# Substitutions in a nanobody against PTS lactose transporter subunit IIB

The target was PTS lactose transporter subunit IIB from Youngiibacter: MIRIVLLCGGGMSTSILMKRMQAEADKRGLEAEISAFGEGHLPKVIPYADVILLGPQIRFSFRRISEECTKCGIPSAMIPHSDYGLMDGKKVLALAERLMEEGKST

The starting binder was a nanobody (VHH): QVQLQESGGGLVQAGGSLRLSCAASGSISSGSIMGWYRQAPGKQREFVAISNGVVNIYAGSVKGRFTISRDNAKNTVYLQMNSLEPEDTAVYYCNVETDDGEYWGQGTQVTVSA

Computed backbone of the complex, before any changes:
Amino acid sequence: MIRIVLLCGGGMSTSILMKRMQAEADKRGLEAEISAFGEGHLPKVIPYADVILLGPQIRFSFRRISEECTKCGIPSAMIPHSDYGLMDGKKVLALAERLMEEGKST
Amino acid sequence: QVQLQESGGGLVQAGGSLRLSCAASGSISSGSIMGWYRQAPGKQREFVAISNGVVNIYAGSVKGRFTISRDNAKNTVYLQMNSLEPEDTAVYYCNVETDDGEYWGQGTQVTVSA
Repeated sequence: MIRIVLLCGGGMSTSILMKRMQAEADKRGLEAEISAFGEGHLPKVIPYADVILLGPQIRFSFRRISEECTKCGIPSAMIPHSDYGLMDGKKVLALAERLMEEGKST
Repeated sequence: QVQLQESGGGLVQAGGSLRLSCAASGSISSGSIMGWYRQAPGKQREFVAISNGVVNIYAGSVKGRFTISRDNAKNTVYLQMNSLEPEDTAVYYCNVETDDGEYWGQGTQVTVSA
């Protein structure tokens, strides 16, 4: 079970991307819990998440969020602008998987 | 616009249970974040539980004792509180976070006596 959390600038504007990621995971038989929260929920999601991905709307918060995630051993990254804009669930899911893989090797 | 109506608070002895309800008026998408917060006298409001309809996340102090649930057909979120302790005494607030903004209920008092 991989718990993937998407953070955005507020509201549920990333819900379409989250749904497309879940559909791709289901298609591949990958056990994943994919969810989206506003960045204000960061302290609540850190104890739950295996990987945290940030939408481009909160780019200026990335350094702060990344530092908090690193303290807790949680990999994090910005979602590429093009992948977010196209709502490319397959590519964003692949990003989460790569972060999980890199975290294990370090 | 979303309006929130809380119910189910009250006085209960330690070890007891209560179920809080929060009914939301208006249209709420299944992806909205609904949750419960609480504020004890002299303390800051603290997170208790949130749900995005797929995932439920709890504060460490209530995990295993409290359960958040949703009835999307009724636009209602619940908080089942078991094994209540005097430290759970607080005003409990319902919260809904949508694309349009954040909404709070007026709160319901929960008092746990020794």

Numbering runs sequentially along each chain, without an antibody numbering scheme. All structures, and all judgments of whether a substitution helped, hurt or preserved binding, came from computation rather than measurement.

## The site

The site centred on target F37, an aromatic residue on a strand, and the nearby helical residues H41, K44, V45 and Y48. Binder I33 in CDR1 and I50, N52 and I57 in CDR2 gathered around the F37 ring, while binder V55 lay against target E33, S35 and Y48. The nanobody's framework residues Y37 and F47 met target K44, and its CDR3 residue E97 hydrogen-bonded to target H41.

Each trial was made from, and compared with, the working design, meaning the best design up to that point.

## Trial 1: S32M and I50T

S32M with I50T gave a poorer predicted binder. Binder S32 had no stable target contact, whereas I50 had rested against target F37, H41 and K44. The variant could not be placed reliably, so its contacts were unknown. A smaller, polar threonine probably covered F37 less well, although the methionine may also have contributed.

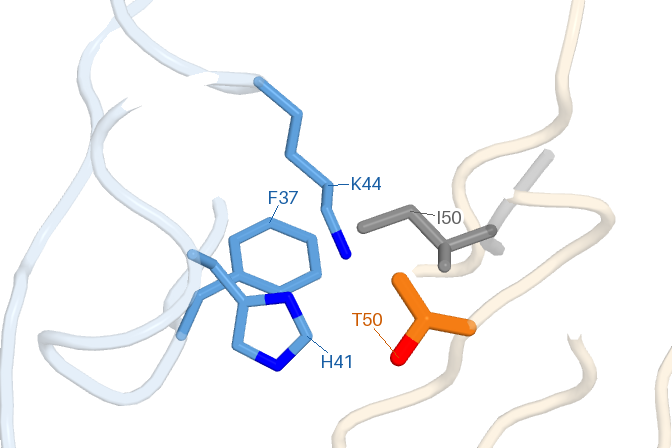
I50T is shown with the old side chain in gray, the new one in orange, and target F37, H41 and K44 in blue. These views use one predicted model apiece and draw its polar contacts as dashes; the discussion ignores those that don't recur across predictions.

## Trial 2: N52Y and V55L

With N52Y and V55L, predicted affinity decreased sharply. These CDR2 positions had faced the target's strand, N52 at F37 and V55 at E33 and S35. No dependable binding mode emerged, perhaps because the larger side chains crowded a closely fitting loop.

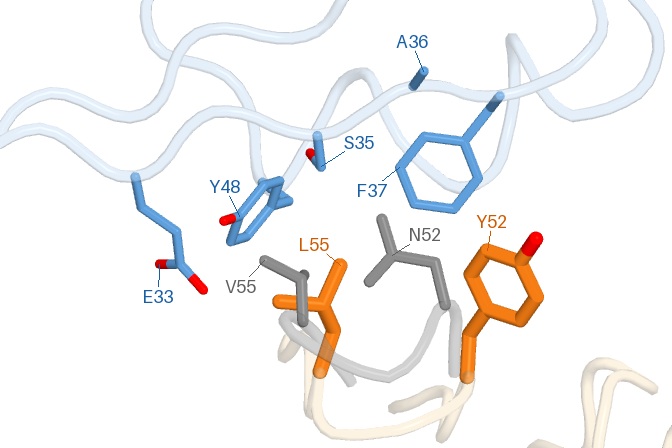
V55L and N52Y are shown with target E33, S35, F37 and Y48.

## Trial 3: G31F and N52L

The predicted effect of G31F with N52L was negative. Binder G31 had made no lasting contact, while N52 had touched target F37. The variant's position was uncertain. Leucine is close to asparagine in size but lacks its polar amide, which may have mattered here.

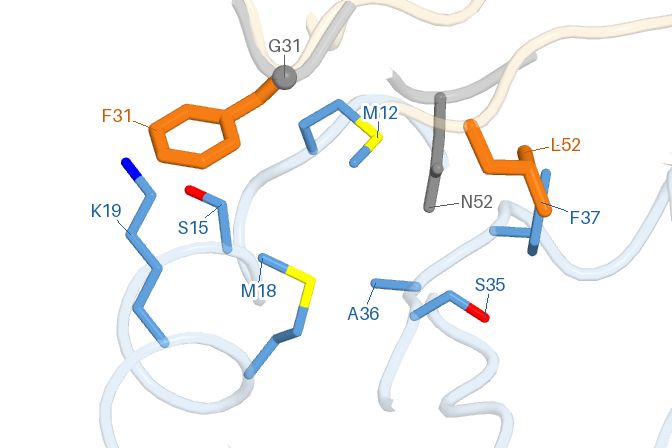
N52L and G31F are overlaid on the earlier design's pose, with target M18, K19, A36 and F37.

## Trial 4: E97L and D99N

E97L and D99N together were predicted to be strongly deleterious. Binder E97 had hydrogen-bonded to target H41, while D99 had only grazed target G11 and M12. No reliable complex resulted. A leucine side chain cannot form that hydrogen bond, a plausible cause, though CDR3 also lost two negative charges.

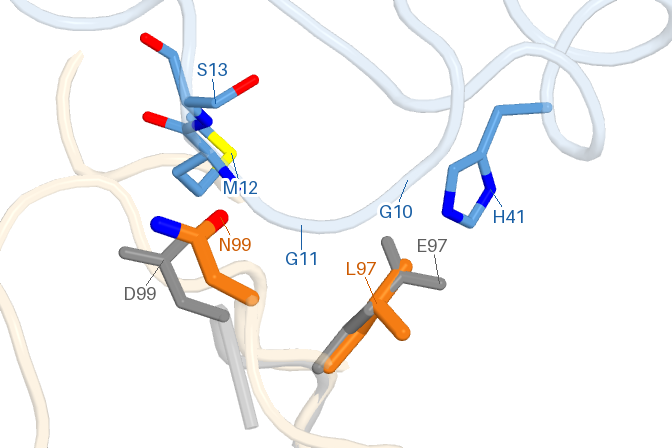
D99N and E97L are overlaid on the earlier pose, with target G11, M12 and H41.

## Trial 5: G31F and I33E

The variant carrying G31F and I33E underperformed in silico. Of the two original residues, only I33 had steadily engaged the target, at F37. The new contacts were unresolved, but a carboxylate beside that ring would probably shed water without adequate compensation.

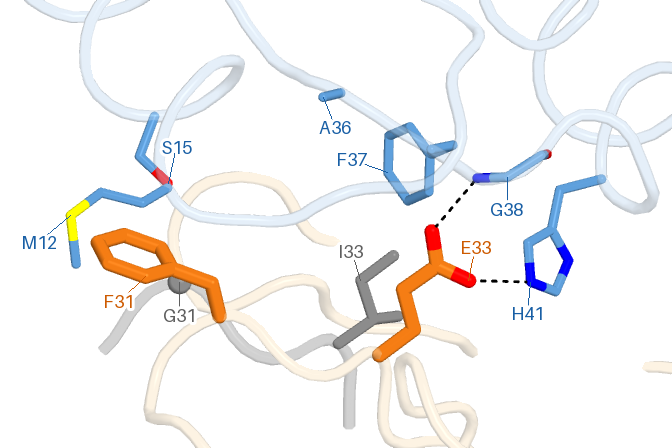
I33E and G31F are shown with target M12, S15, F37 and H41.

## Trial 6: G31S and I33L

G31S with I33L gave a better predicted binder and became the working design. Binder S31, like the glycine, had no stable target contact. L33 kept the contact with target F37 and also reached H41, which binder I50 no longer touched. Leucine branches farther from the backbone than isoleucine and may have fitted the two rings better, although its effect was not separated from the serine's.

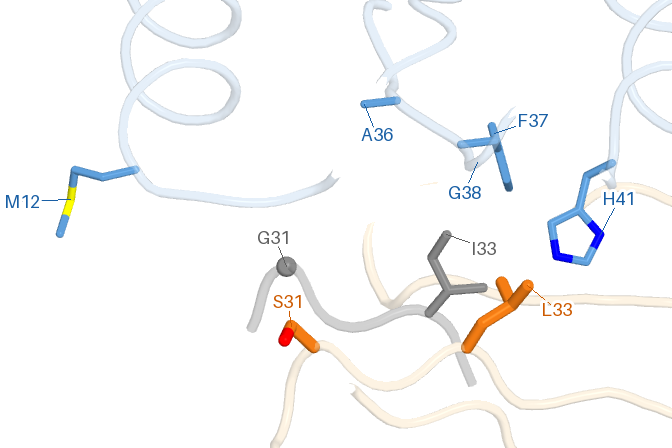
I33L and G31S are shown with target M12, F37 and H41.

## Trial 7: I50V and E97D

I50V and E97D decreased predicted affinity greatly. Binder I50 had leaned on target F37, and E97 had hydrogen-bonded to target H41. The variant found no clear placement. Both substitutions kept the chemical class but removed a carbon, suggesting that reach mattered at one or both positions.

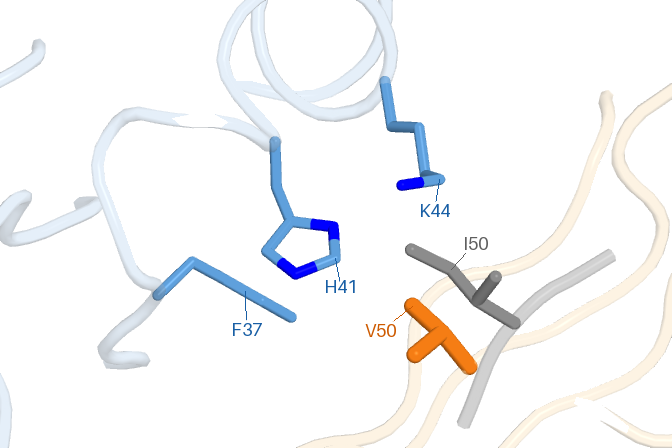
I50V is shown with target F37, H41 and K44.

## Trial 8: L33P and N52L

L33P with N52L had a strongly negative predicted effect. Both original residues had touched target F37, and L33 had also met target H41. The new arrangement was uncertain. Proline restricts the backbone and lacks leucine's reach, so it may have disturbed CDR1 while position 52 again lost its amide.

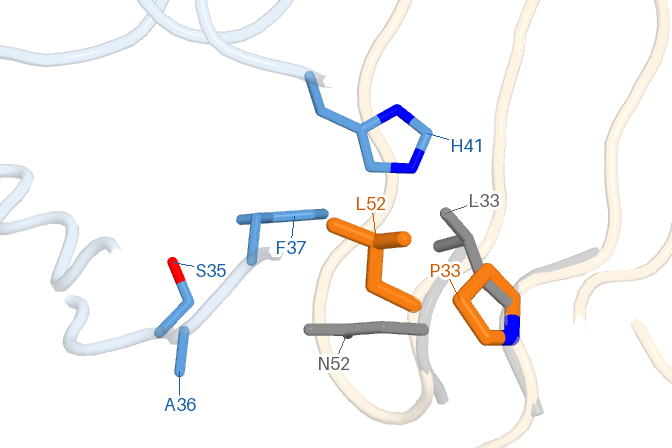
N52L and L33P are overlaid on the earlier pose, with target S35, A36, F37 and H41.

## Trial 9: V55M and I57Y

Combining V55M and I57Y produced a much poorer predicted binder. Binder V55 had lain beside target E33, S35 and Y48, and I57 had nestled among target F37, K44, V45 and Y48. No trustworthy complex emerged. A position as enclosed as 57 may have lacked room for tyrosine, and methionine added length nearby.

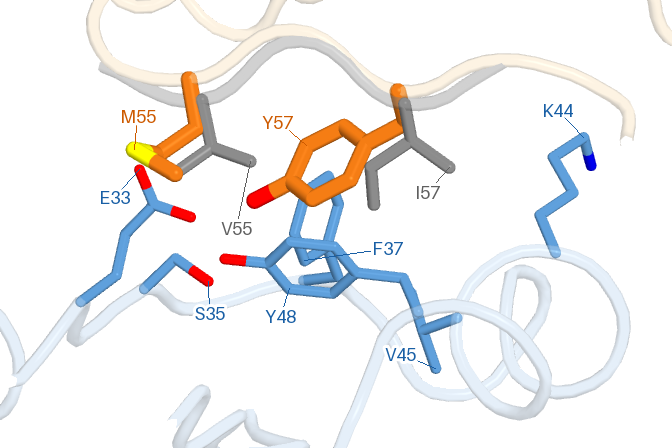
I57Y and V55M are overlaid on the earlier pose, with target S35, F37, K44, V45 and Y48.

## Trial 10: L33T and E97L

The L33T and E97L variant underperformed by a wide margin in silico. Both positions had engaged target H41, L33 by packing and E97 by a hydrogen bond. The variant's contacts could not be assigned, but it probably lost its hold on that histidine and some of L33's cover over target F37.

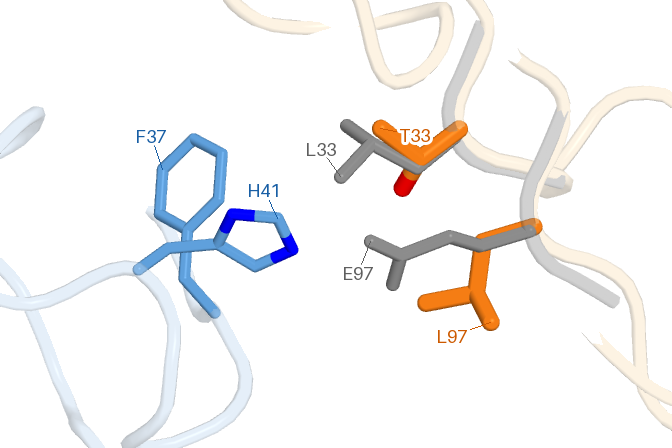
L33T and E97L are overlaid on the earlier pose, with target F37 and H41.

## Trial 11: S31F and V55A

With S31F and V55A, predicted affinity increased greatly, and both entered the working design. Binder V55 had touched target E33, S35 and Y48. A55 kept Y48 and met F37, while neighbouring binder V54 took over E33 and S35. The smaller side chain may have let CDR2 settle more snugly against the strand. Binder F31 had no stable target contact, so the contacts did not explain any share it had in the gain.

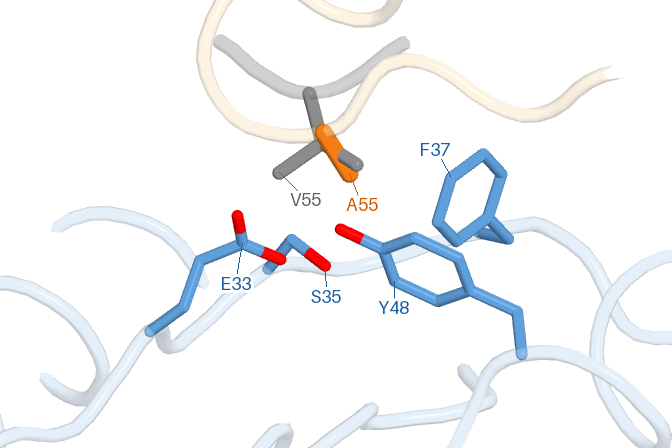
V55A is shown with target E33, S35, F37 and Y48.

## Trial 12: A55P and I57Y

A55P with I57Y was predicted to be highly deleterious. Binder A55 and I57 had both contacted target F37 and Y48, and the variant had no well-defined binding mode. Tyrosine may again have been too bulky, while proline could have distorted the CDR2 turn.

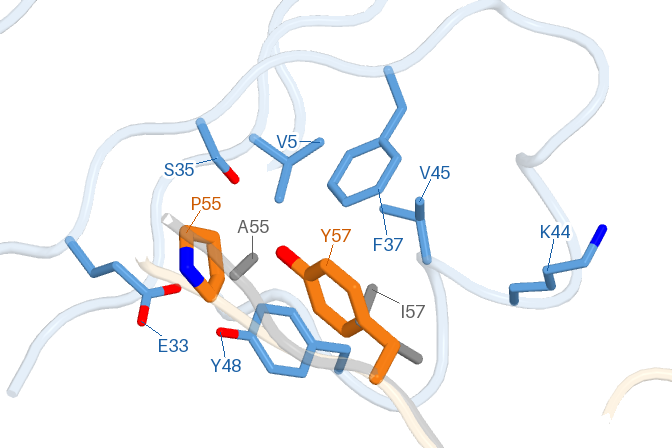
I57Y and A55P are overlaid on the earlier pose, with target F37, K44, V45 and Y48.

## Trial 13: I50T and I57Y

Pairing I50T with I57Y gave a far poorer predicted binder. Both isoleucines had presented nonpolar surface to target F37 and K44. The new contacts were indeterminate. Every pairing of I57Y had now fared badly, which suggested a poor fit for tyrosine without isolating it.

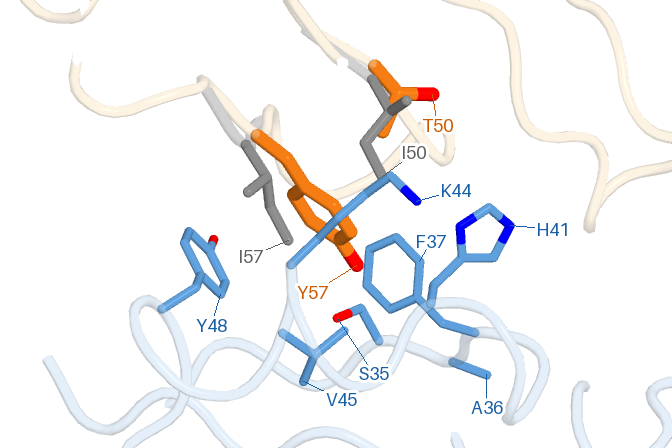
I57Y and I50T are overlaid on the earlier pose, with target F37, H41, K44, V45 and Y48.

## Trial 14: N52L and A55S

The predicted effect of N52L with A55S was strongly negative. In the working design, binder N52 by now hydrogen-bonded to the backbone of target A36, and A55 sat against target F37 and Y48. The variant could not be positioned with confidence. Leucine would forfeit that bond, and serine may have put an unsatisfied hydroxyl beside the rings.

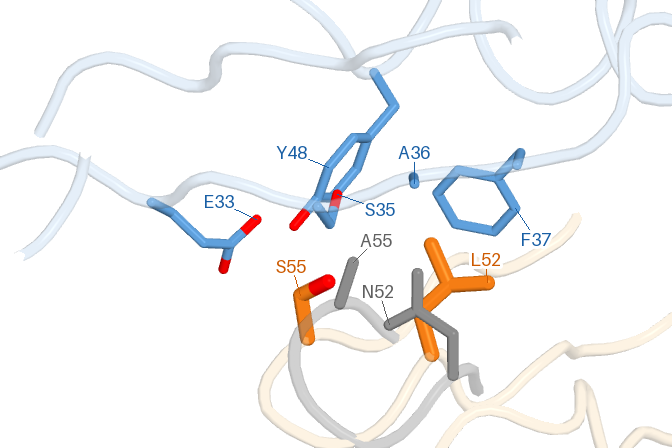
N52L and A55S are overlaid on the earlier pose, with target A36, F37 and Y48.

## Trial 15: L33W and A55F

L33W and A55F brought a large decrease in predicted affinity. Binder L33 had fitted against target F37 and H41, and A55 against F37 and Y48. No convincing complex was obtained. Aromatic side chains can pair well with target rings, but here they probably lacked the space.

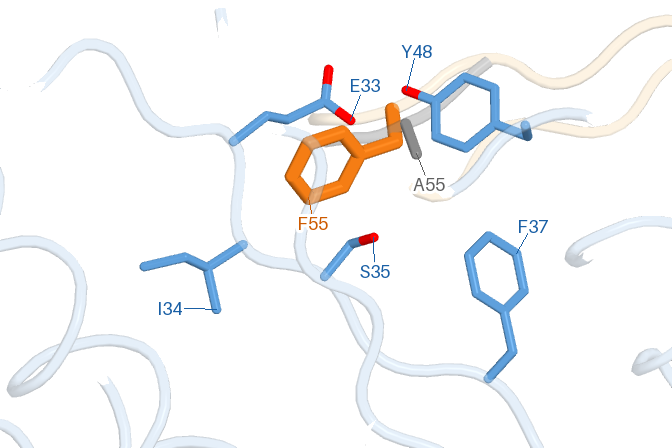
A55F is overlaid on the earlier pose, with target E33, S35, F37 and Y48.

## Trial 16: L33Q and N52M

With L33Q and N52M, the nanobody underperformed badly in silico. Binder L33 had offered hydrocarbon to target F37 and H41, and N52 an amide to the backbone of target A36. The variant's geometry was unclear, but swapping the polar and nonpolar roles probably mismatched one or both positions.

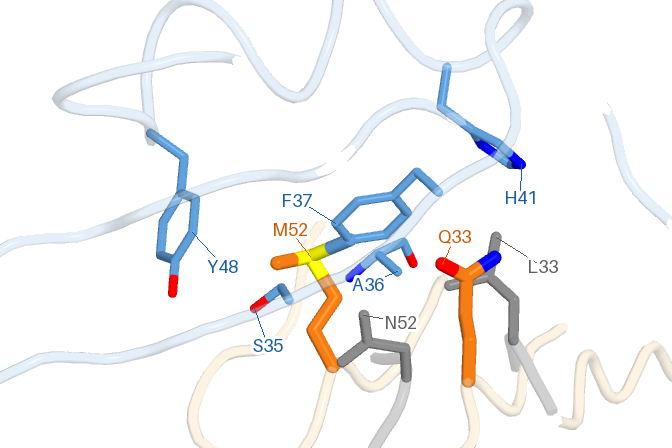
N52M and L33Q are shown with target A36, F37 and H41.

## Trial 17: N52Q and V54R

N52Q and V54R together were predicted to be beneficial and were carried into the working design. Binder Q52 preserved the hydrogen bond to the target A36 backbone and the contact with F37, and also packed against target M18 and A36. Binder V54 had touched target E33 and S35; R54 kept E33, reached Q22 and formed a salt bridge with D26. Elsewhere, binder F31 now met target M18, while binder I57 lost touch with target K44. The longer side chains appeared to extend the interface onto a further helix, though neither could be credited alone.

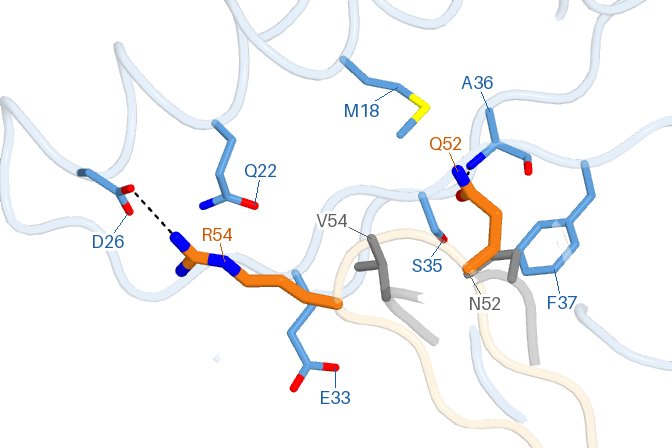
N52Q and V54R are shown with target M18, Q22, D26, E33, A36 and F37.

## Trial 18: Q52E and A55V

Q52E with A55V made a much poorer predicted binder. Binder E52 touched target S35 and F37 but lost M18 and the A36 hydrogen bond. Binder V55 traded target F37 for S35. In addition, binder R54 lost its salt bridge to target D26 and its contact with E33, and binder I50 lost target K44. Glutamate lacks glutamine's hydrogen-bond donor, and valine may have displaced the loop, so either could have caused these wider losses.

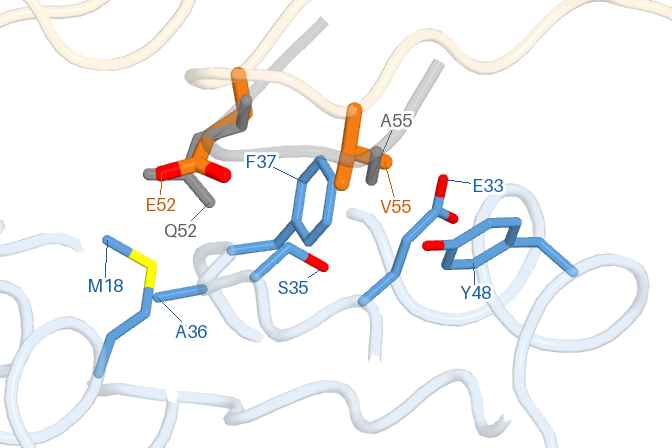
Q52E and A55V are shown with target M18, S35, A36, F37 and Y48.

## Trial 19: L33I and I50L

L33I with I50L was predicted to be neutral, and the working design was kept. Binder I33 retained target F37 but gave up H41, while position 50 moved from target F37 and K44 to H41. Both rings thus stayed covered, which may explain why the exchange was tolerated.

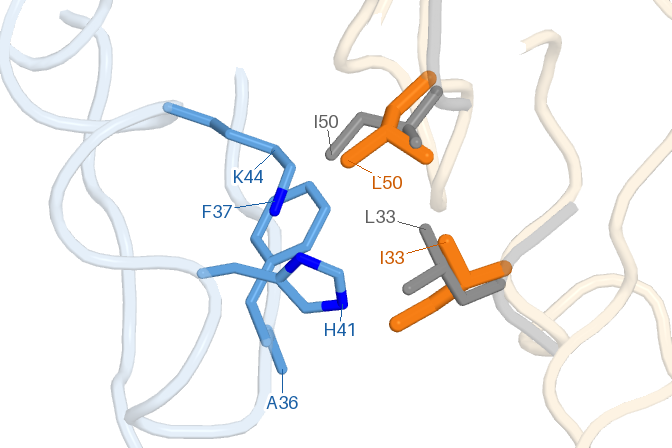
I50L and L33I are shown with target F37, H41 and K44.

## The final design

The best design overall came from trial 17: QVQLQESGGGLVQAGGSLRLSCAASGSISSFSLMGWYRQAPGKQREFVAISQGRANIYAGSVKGRFTISRDNAKNTVYLQMNSLEPEDTAVYYCNVETDDGEYWGQGTQVTVSA

It carried G31F, I33L, N52Q, V54R and V55A relative to the start. It was a far better predicted binder than the starting nanobody, and its interface was modelled with confidence.

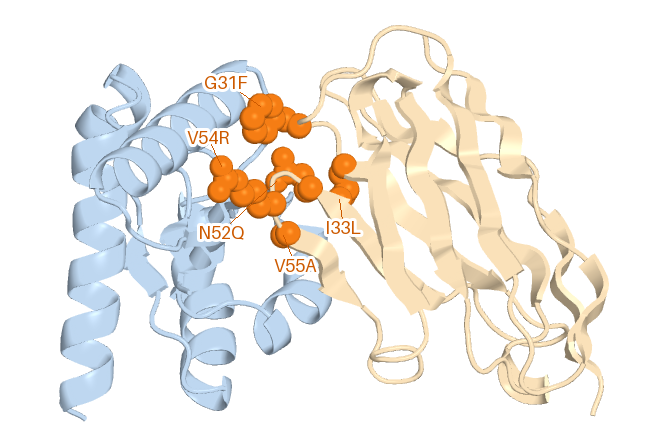
The final complex is shown with the target in pale blue, the binder in pale orange, and the side chains that differ from the start as orange spheres.

## What this target wanted from a binder

The predictions favored an aliphatic cluster around target F37, built from binder L33, I50, A55 and I57. Positions 33 and 50 tolerated a paired exchange of leucine and isoleucine. Beside target Y48, the preference was for a small alanine at binder position 55 and isoleucine at 57. Framework Y37 and F47 still met target K44 but were never varied.

Around this core, the predictions favored polar side chains long enough to reach their partners: an amide at binder position 52 for the target A36 backbone, arginine at 54 for target D26, and glutamate at 97 for target H41. Binder F31 ultimately lay against target M18 and K19, although it had also appeared in poorer variants.

Because substitutions always came in pairs, these single-position preferences remain inferences. The predictions argued against polar or charged residues in the aliphatic cluster, aromatic bulk at 33, 52, 55 or 57, proline at 33 or 55, loss of the amide at 52, and shortening or removing the acidic side chain at 97.